# Fitting a nanobody to a DUF2917 protein

The surface in question combines short stretches of β-strand with neighbouring loops, and carries a mix of hydrophobic, polar and charged side chains. It belongs to a DUF2917 domain-containing protein from Achromobacter, and the sequence may represent just one domain. All structures and outcomes here are computed predictions, untested by experiment.

Target: MSFRLADGSTMLLKHALGVRIVCHAGTLWLSEYQRFDDSVLQAGDSITVGSDRDVVLSGLPDAQVALISQ

Starting nanobody: EVQLVESGGGQVETGGSLRLSCQASGSVFSIRRTAWFRQRPGKEREFVATISRSGRSITYGSSVKGRFTISRDNAKSTVYLQMNSLKPEDTAVYYCYALLIEGRSWGQGTQVTVSS

This is the structural model for those sequences.
Amino acid sequence: MSFRLADGSTMLLKHALGVRIVCHAGTLWLSEYQRFDDSVLQAGDSITVGSDRDVVLSGLPDAQVALISQ
Amino acid sequence: EVQLVESGGGQVETGGSLRLSCQASGSVFSIRRTAWFRQRPGKEREFVATISRSGRSITYGSSVKGRFTISRDNAKSTVYLQMNSLKPEDTAVYYCYALLIEGRSWGQGTQVTVSS
């Protein structure tokens, strides 16, 4: 699934363990629920969700994002 | 609401340095991450640097890596951008940006002009 996170928009991912989050363009911020720090992905970066915690995504200020399930 | 005020811009010669400040006020505990962006004449806004609330996670844009340093002083609710080895290509309006728990905030911008 591929989409754009526009300025001021956020997305909540529930039950996303094992989902690969890819930043195709822009800069992507993400944070896991109840974590104190966060991650920033630039174009070409990816991360696989390692827990079943909720994940919040937002652009900095915009990002083109893909979600890849296993 | 969070208000961001940039300062420290100005005119400097090639090879010089400037330090920008971004002071936050209002609901500052709602800030998740702070970043600097710039808009060069005739160009789209581009990412410069970002720092996490804790200060432990820092990322730079490729055009400034090694020359610019982002830092923060949480007691003053201020994020800094130290710009060294400045080039004419760094001439831009520099904007502070805060990602909040809900929404975001932009500063008004501060002009940096690098002369040859």
């Amino acid at each position: 699934m591929s989409f754009r996170l526009a300025d001021g928009s956020t997305m909540l991912l529930k039950h996303a363990l094992g989902v690969r989050i890819v930043c195709h363009a822009g800069t992507l911020w993400l944070s896991e629920y109840q974590r104190f720090d966060d991650s920033v992905l630039q174009a070409g970066d990816s991360i696989t969700v390692g827990s079943d915690r909720d994940v919040v995504l937002s652009g900095l200020p915009d990002a083109q994002v893909a979600l890849i399930s296993q | 609401e969070v208000q961001l005020v940039e300062s420290g811009g100005g005119q400097v010669e090639t090879g010089g340095s400037l330090r920008l400040s971004c002071q936050a006020s209002g609901s500052v505990f709602s800030i998740r991450r702070t970043a600097w962006f710039r808009q060069r004449p005739g160009k789209e806004r581009e990412f410069v640097a970002t720092i996490s609330r804790s200060g432990r996670s820092i990322t730079y844009g490729s055009s400034v890596k090694g020359r610019f340093t982002i830092s923060r002083d949480n007691a003053k609710s201020t994020v800094y951008l130290q710009m060294n080895s400045l080039k004419p290509e760094d001439t831009a309006v520099y904007y502070c940006y805060a990602l909040l728990i809900e929404g975001r905030s932009w500063g008004q911008g501060t002009q940096v002009t690098v002369s040859s």

Residues are numbered sequentially along each chain, without an antibody numbering scheme. Every mutation is in the nanobody. Each mutant is made from, and compared with, the template, meaning the best design so far. The first template is the starting nanobody, which the prediction cannot place reliably on the target.

## CDR1 and CDR3

What do Arg33Tyr and Leu99Phe do to the predicted interaction? They loosen it. Even with new aromatic rings in CDR1 and CDR3, the nanobody finds no dependable position, so there are no contacts to explain the decline. The template stays.

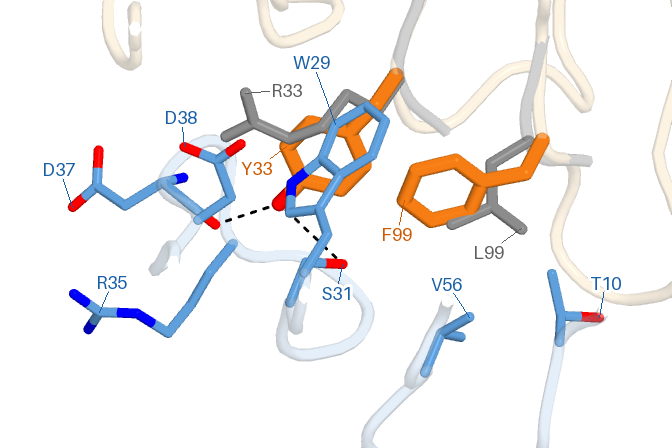
Arg33Tyr and Leu99Phe, with the old binder laid onto the new pose near target Trp29 and Asp38, showing old side chains in gray, new ones in orange and target residues in blue. Here and below, any dashes link polar atoms that lie close in one sampled model; some don't hold up in repeat predictions, and the text doesn't count them.

Will the target be bound less tightly after Phe29Ser and Arg33Pro? No, it is predicted to be bound far more tightly. The nanobody now settles into place, with Pro33 against target Trp29 and Leu60, while its Ser29 makes no lasting contact. A compact, nonpolar ring plausibly suits that hydrophobic pair, although this mutant cannot separate the two CDR1 mutations. It becomes the template.

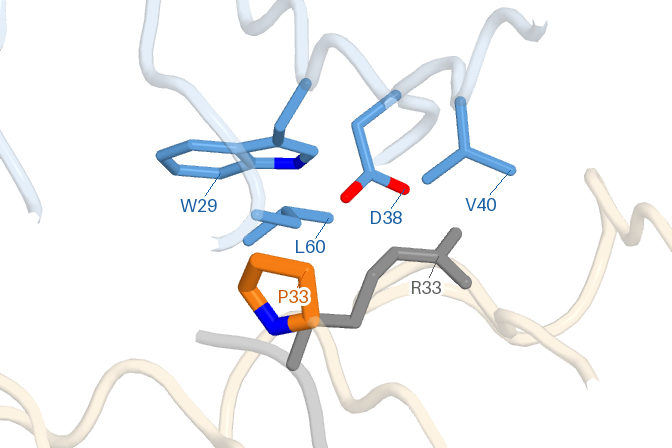
Arg33Pro with target Trp29, Asp38, Val40 and Leu60.

## CDR2 and neighbouring CDR1

How does Arg53Asn alter the way the binder recognises the target? Predicted recognition worsens. In CDR2, Arg53 hydrogen-bonds to target Ser31 and the backbone of Arg35 and Phe36, and rests against Asp38. Asn53 keeps only the bond from its own backbone to target Asp38. The missing side-chain bonds probably account for the decline, and Arg53 stays.

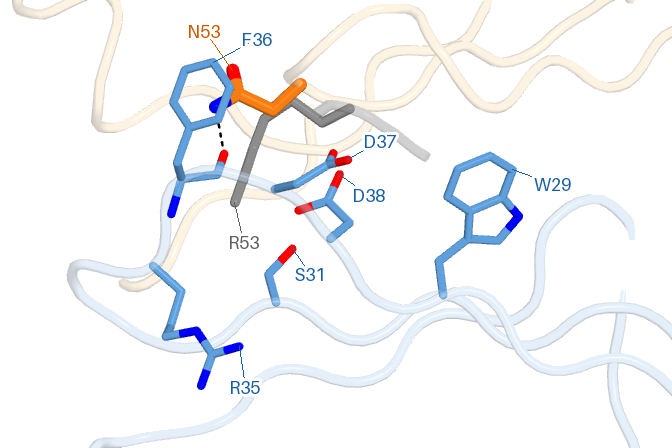
Arg53Asn with target Ser31, Arg35, Phe36 and Asp38.

Would you expect Thr59Gly to destabilise the complex? No, the modelled complex is stabilised. Thr59 packs against target Val40 and Gln42 and hydrogen-bonds to the latter, whereas glycine only grazes them. Binder Phe47 also loses touch with Gln42. In exchange, binder Ser52 meets Val40, and the backbone of binder Tyr60 bonds to Gln42. Removing the side chain may let CDR2 lie closer to the target strand. Gly59 joins the template.

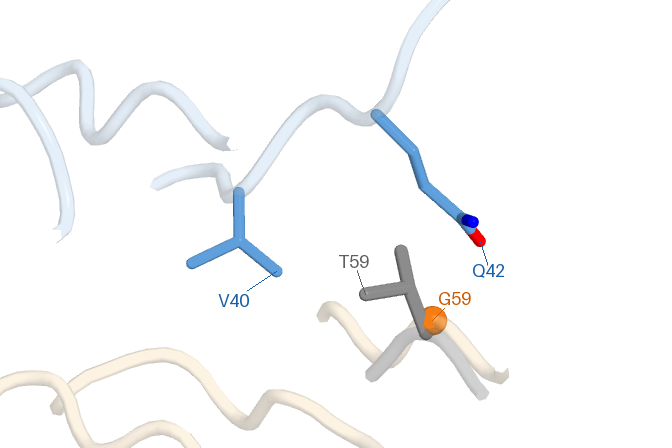
Thr59Gly with target Val40 and Gln42.

What does Pro33Arg do to the predicted interaction? It loosens it drastically. Proline's packing against target Trp29 and Leu60 gives way to no reliable placement at all. Because binder Ser29 is still present, this reversal shows that the template depends on Pro33, perhaps for both its fit and its restraint of the loop. Proline stays.

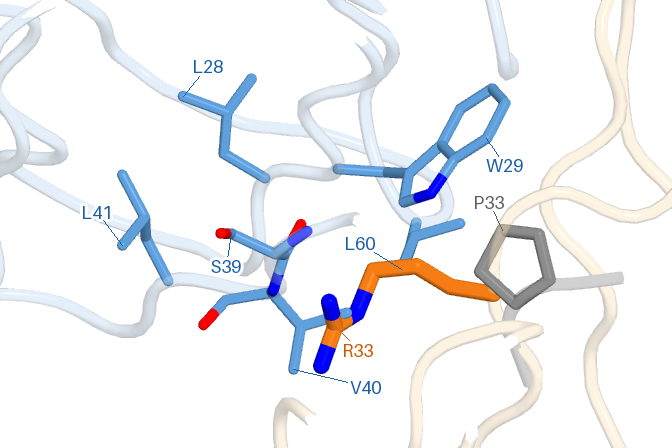
Pro33Arg, with the mutant laid onto the earlier design's pose near target Trp29 and Leu60.

Will the target be bound less tightly after Ser52Asp? Yes, far less tightly in the prediction. Ser52 hydrogen-bonds to target Asp38 and nestles against Asp38, Ser39 and Val40. With aspartate, no convincing arrangement emerges, probably because a larger, negative side chain would crowd and repel Asp38. The template keeps Ser52.

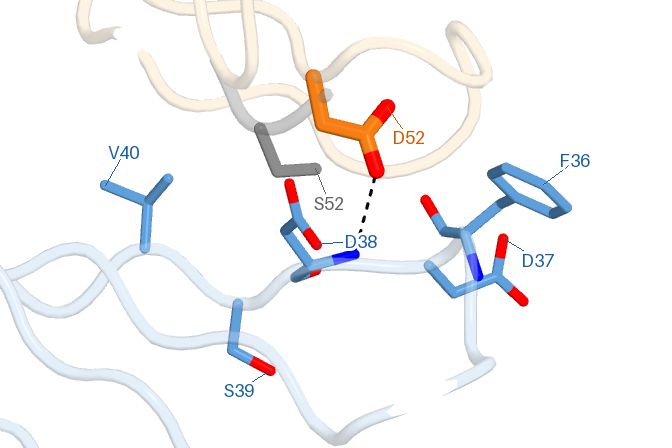
Ser52Asp with target Asp38, Ser39 and Val40.

How does Ser54Ile alter recognition of the target? It worsens in the model. Both residues touch target Phe36 and bond to Asp38 through their backbone, but isoleucine lacks the hydroxyl that gives serine a second bond to Asp38. Binder Arg53 also loses its bond to the backbone of target Arg35. Polar bonding seems more useful here than hydrophobic bulk, and Ser54 stays.

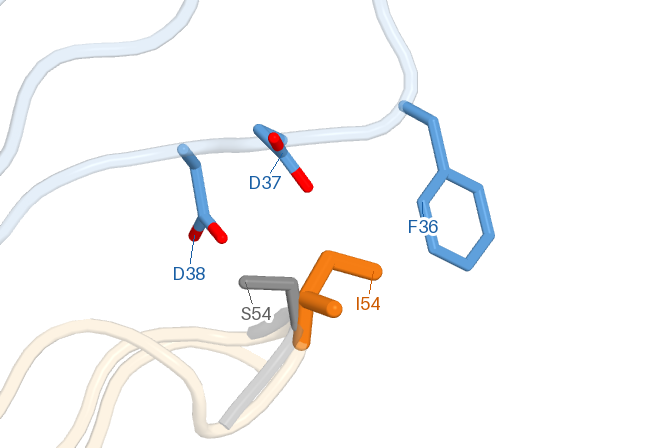
Ser54Ile with target Phe36, Asp37 and Asp38.

Would you expect Ser57Thr to destabilise the complex? Yes, the prediction is a less stable complex. Yet serine and threonine alike lie against target Ser39 and hydrogen-bond to the backbone of Val40, so the contacts do not explain why the extra methyl group is costly. Ser57 is retained.

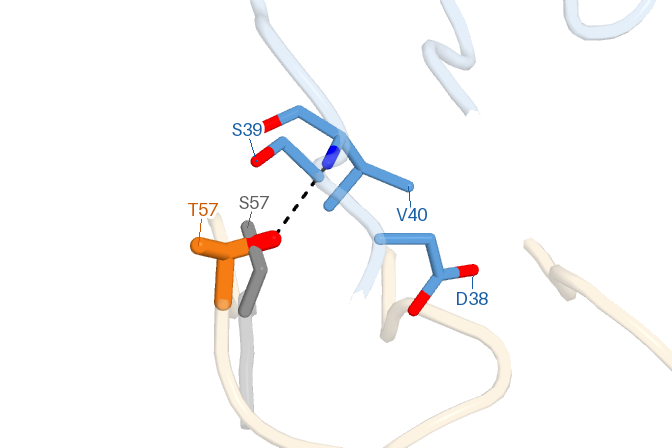
Ser57Thr with target Asp38, Ser39 and Val40.

## Across the three binding loops

What do Arg56Ala and Arg104Thr do to the predicted interaction? They loosen it greatly. In CDR2, alanine forfeits Arg56's salt bridge with target Asp37. In CDR3, Arg104 packs against target Gly8, while threonine merely brushes Asp7 and Gly8.

Elsewhere, binder Thr50 trades target Thr27 for Leu60, and binder Arg32 meets target Trp29. Binder Ser52 and Arg53 lose their packing against Val40 and Asp38, respectively. The broken salt bridge is a plausible cause, but either mutation could be responsible. Both arginines stay.

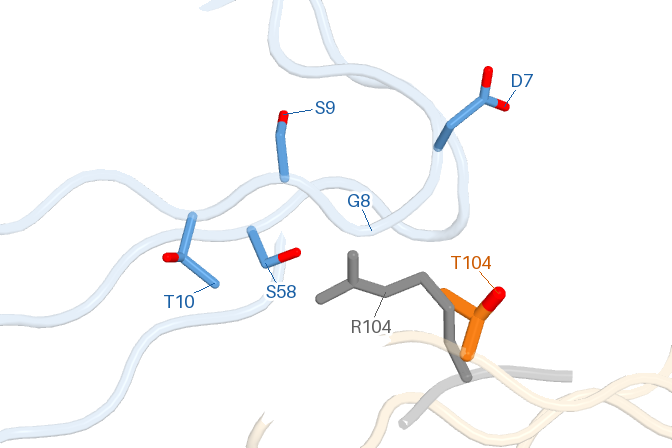
Arg104Thr with target Asp7, Gly8 and Ser58.

Will the target be bound less tightly after Pro33Arg and Arg56Ser? Yes, the expected binding is far weaker. The template's Pro33 packing and Arg56 salt bridge are gone, and the nanobody has no settled position. Pro33Arg alone already has this effect, so we learn little about Ser56. Neither mutation is kept.

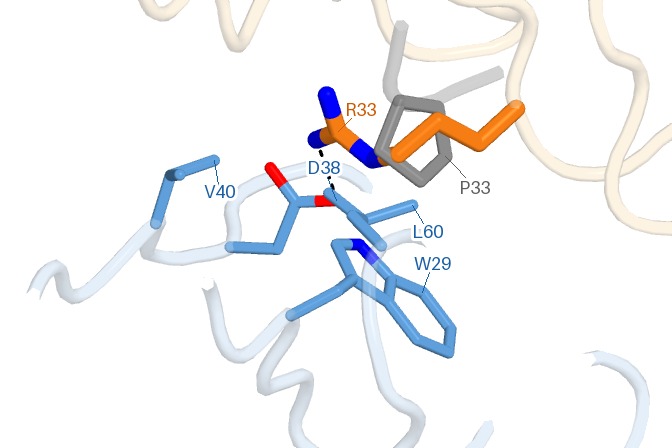
Pro33Arg with target Trp29, Asp38, Val40 and Leu60.

How does Arg53Thr alter recognition of the target? Predicted recognition is essentially unchanged. Threonine gives up arginine's bonds to target Ser31, Arg35 and Phe36, along with its packing on Phe36 and Asp38. However, it keeps the backbone bond to Asp38 and adds a side-chain bond to it, while binder Phe47 regains target Gln42. That new bond, which Asn53 lacks, may compensate. With no clear gain, Arg53 stays.

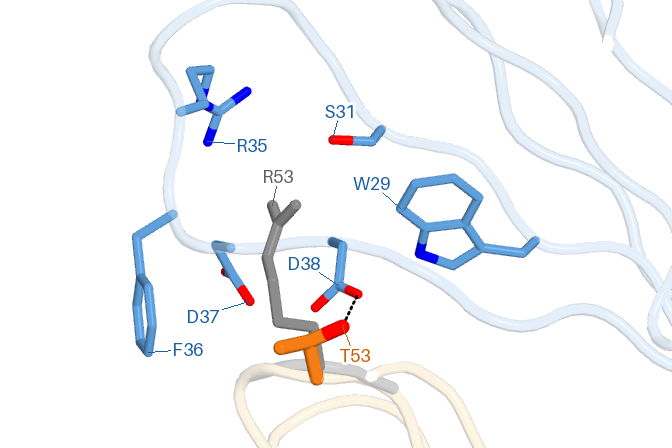
Arg53Thr with target Ser31, Arg35, Phe36 and Asp38.

Would you expect Pro33Trp and Ser57Thr to destabilise the complex? Yes, severely, according to the model. No dependable placement remains to preserve Pro33's fit against target Trp29 and Leu60, or Ser57's against Ser39 and Val40. Ser57Thr alone does less harm and keeps its contacts, which suggests that tryptophan is a poor substitute for proline, perhaps through bulk. The template stands.

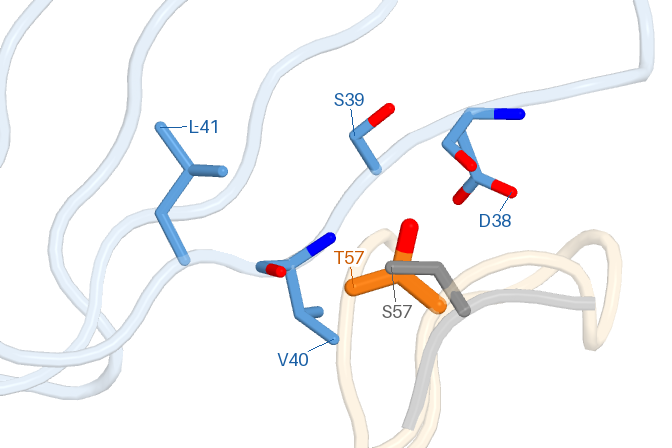
Ser57Thr, with the mutant laid onto the earlier design's pose near target Ser39 and Val40.

What does Leu99Phe do to the predicted interaction? Nothing notable; it holds. In CDR3, both side chains lean on target Trp29 and Leu60. Phenylalanine also reaches target Ser58, and binder Arg56 gains packing against Asp37, without net benefit. There appears to be room for either hydrophobic residue, and the template keeps Leu99.

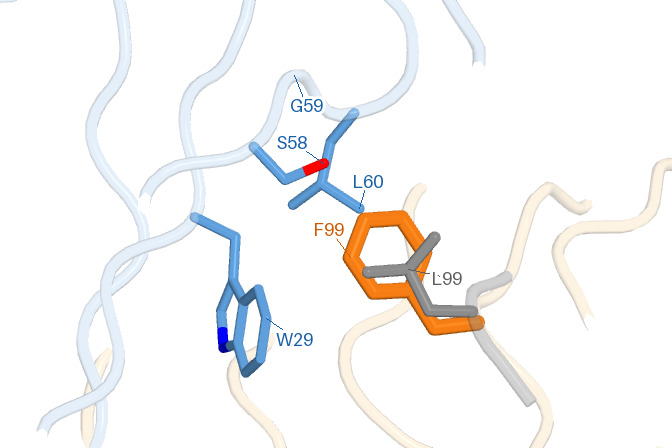
Leu99Phe with target Trp29, Ser58 and Leu60.

## Along CDR2 and CDR1

Will the target be bound less tightly after Thr50Ser and Arg53Leu? Yes, weaker binding is predicted. Thr50 packs against target Thr27 and Val40; serine keeps Val40, loses Thr27 and bonds to Gln42. Of arginine's contacts, Leu53 retains only the backbone bond to target Asp38.

Binder Phe47 gains packing on target Gln42, and Arg56 on Phe36 and Asp37, but binder Ser52 loses Val40 and Tyr60 loses its bond to Gln42. Like Asn53, Leu53 makes no side-chain hydrogen bond, which may contribute, though Thr50Ser could share the blame. Neither is carried forward.

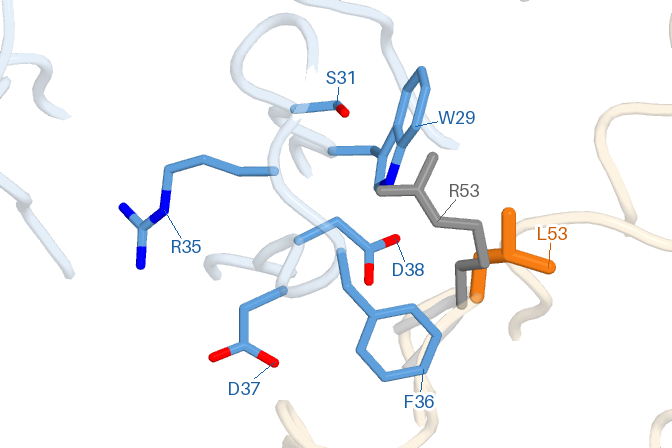
Arg53Leu with target Ser31, Arg35, Phe36 and Asp38.

How does Gly59Glu alter recognition of the target? It becomes much worse in the prediction, and the nanobody shifts. Glycine grazes target Val40 and Gln42, while glutamate only skims Thr27, Trp29 and Gln42. Binder Pro33 loses target Leu60, and Thr50 loses Thr27. Binder Phe37 moves from target Pro61 to Asp7 and Leu60, and Arg32 meets Ser31. As with threonine, a side chain here seems to hinder close approach. Gly59 stays.

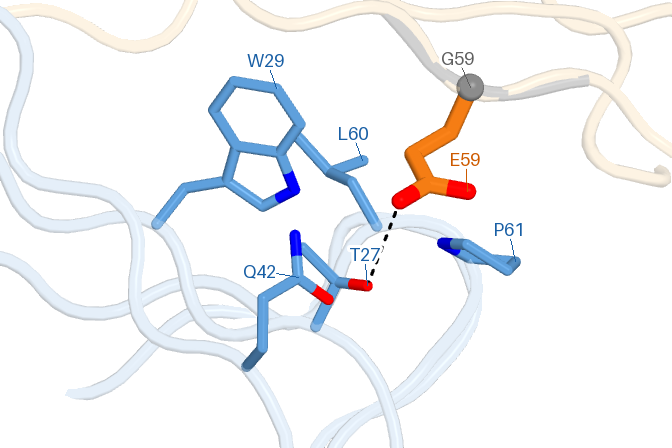
Gly59Glu, with the old binder laid onto the new pose near target Thr27, Trp29 and Gln42.

Would you expect Arg32Gly to destabilise the complex? No, the computed complex is more stable. In CDR1, Arg32 only brushes target Trp29, and glycine makes no persistent contact. The gains lie elsewhere: binder Phe47 packs against target Gln42, and Arg104 bonds to the backbone of target Gly59. Shedding a long, little-used side chain may let the nanobody seat better. This mutant becomes the template.

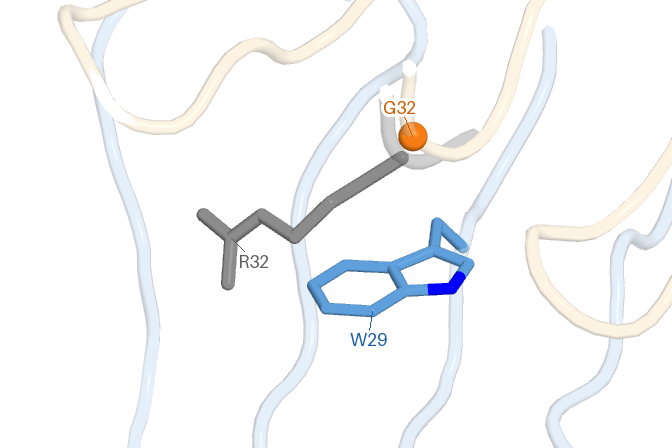
Arg32Gly with target Trp29.

## What this surface asks of a binder

The best design overall carries Phe29Ser, Arg32Gly, Arg33Pro and Thr59Gly. It is predicted to bind far better than the starting nanobody, with a confidently modelled interface.

Final nanobody: EVQLVESGGGQVETGGSLRLSCQASGSVSSIGPTAWFRQRPGKEREFVATISRSGRSIGYGSSVKGRFTISRDNAKSTVYLQMNSLKPEDTAVYYCYALLIEGRSWGQGTQVTVSS

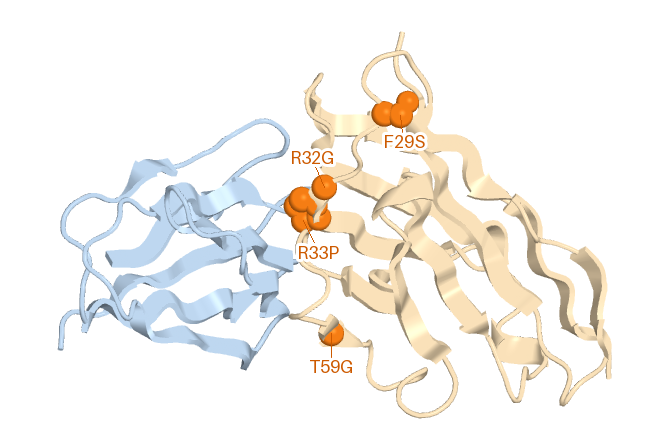
The whole final complex, with the target in pale blue, the binder in pale orange and side chains that differ from the start as orange spheres.

The predictions favor nonpolar cover for target Trp29 and Leu60, from proline at binder position 33 and leucine or phenylalanine at 99. Binder Phe37, Tyr97 and Trp106 extend the packing to target Pro61, though they are never mutated here.

Along the target's loop and strand from Arg35 to Val40, the predictions favor polar partners. These are serines at binder positions 52, 54 and 57, and a side chain at 53 that achieves a hydrogen bond, as arginine and threonine do. Binder Arg56, which pairs with target Asp37, and Arg104, which reaches Gly8, Ser58 and Gly59, look worth keeping, though their separate contributions are unresolved.

At binder positions 32 and 59, the predictions favor glycine, even at the cost of direct contacts. They argue against arginine or bulky aromatics at 33, a negative charge at 52 beside target Asp38, isoleucine at 54, threonine at 57 and glutamate at 59.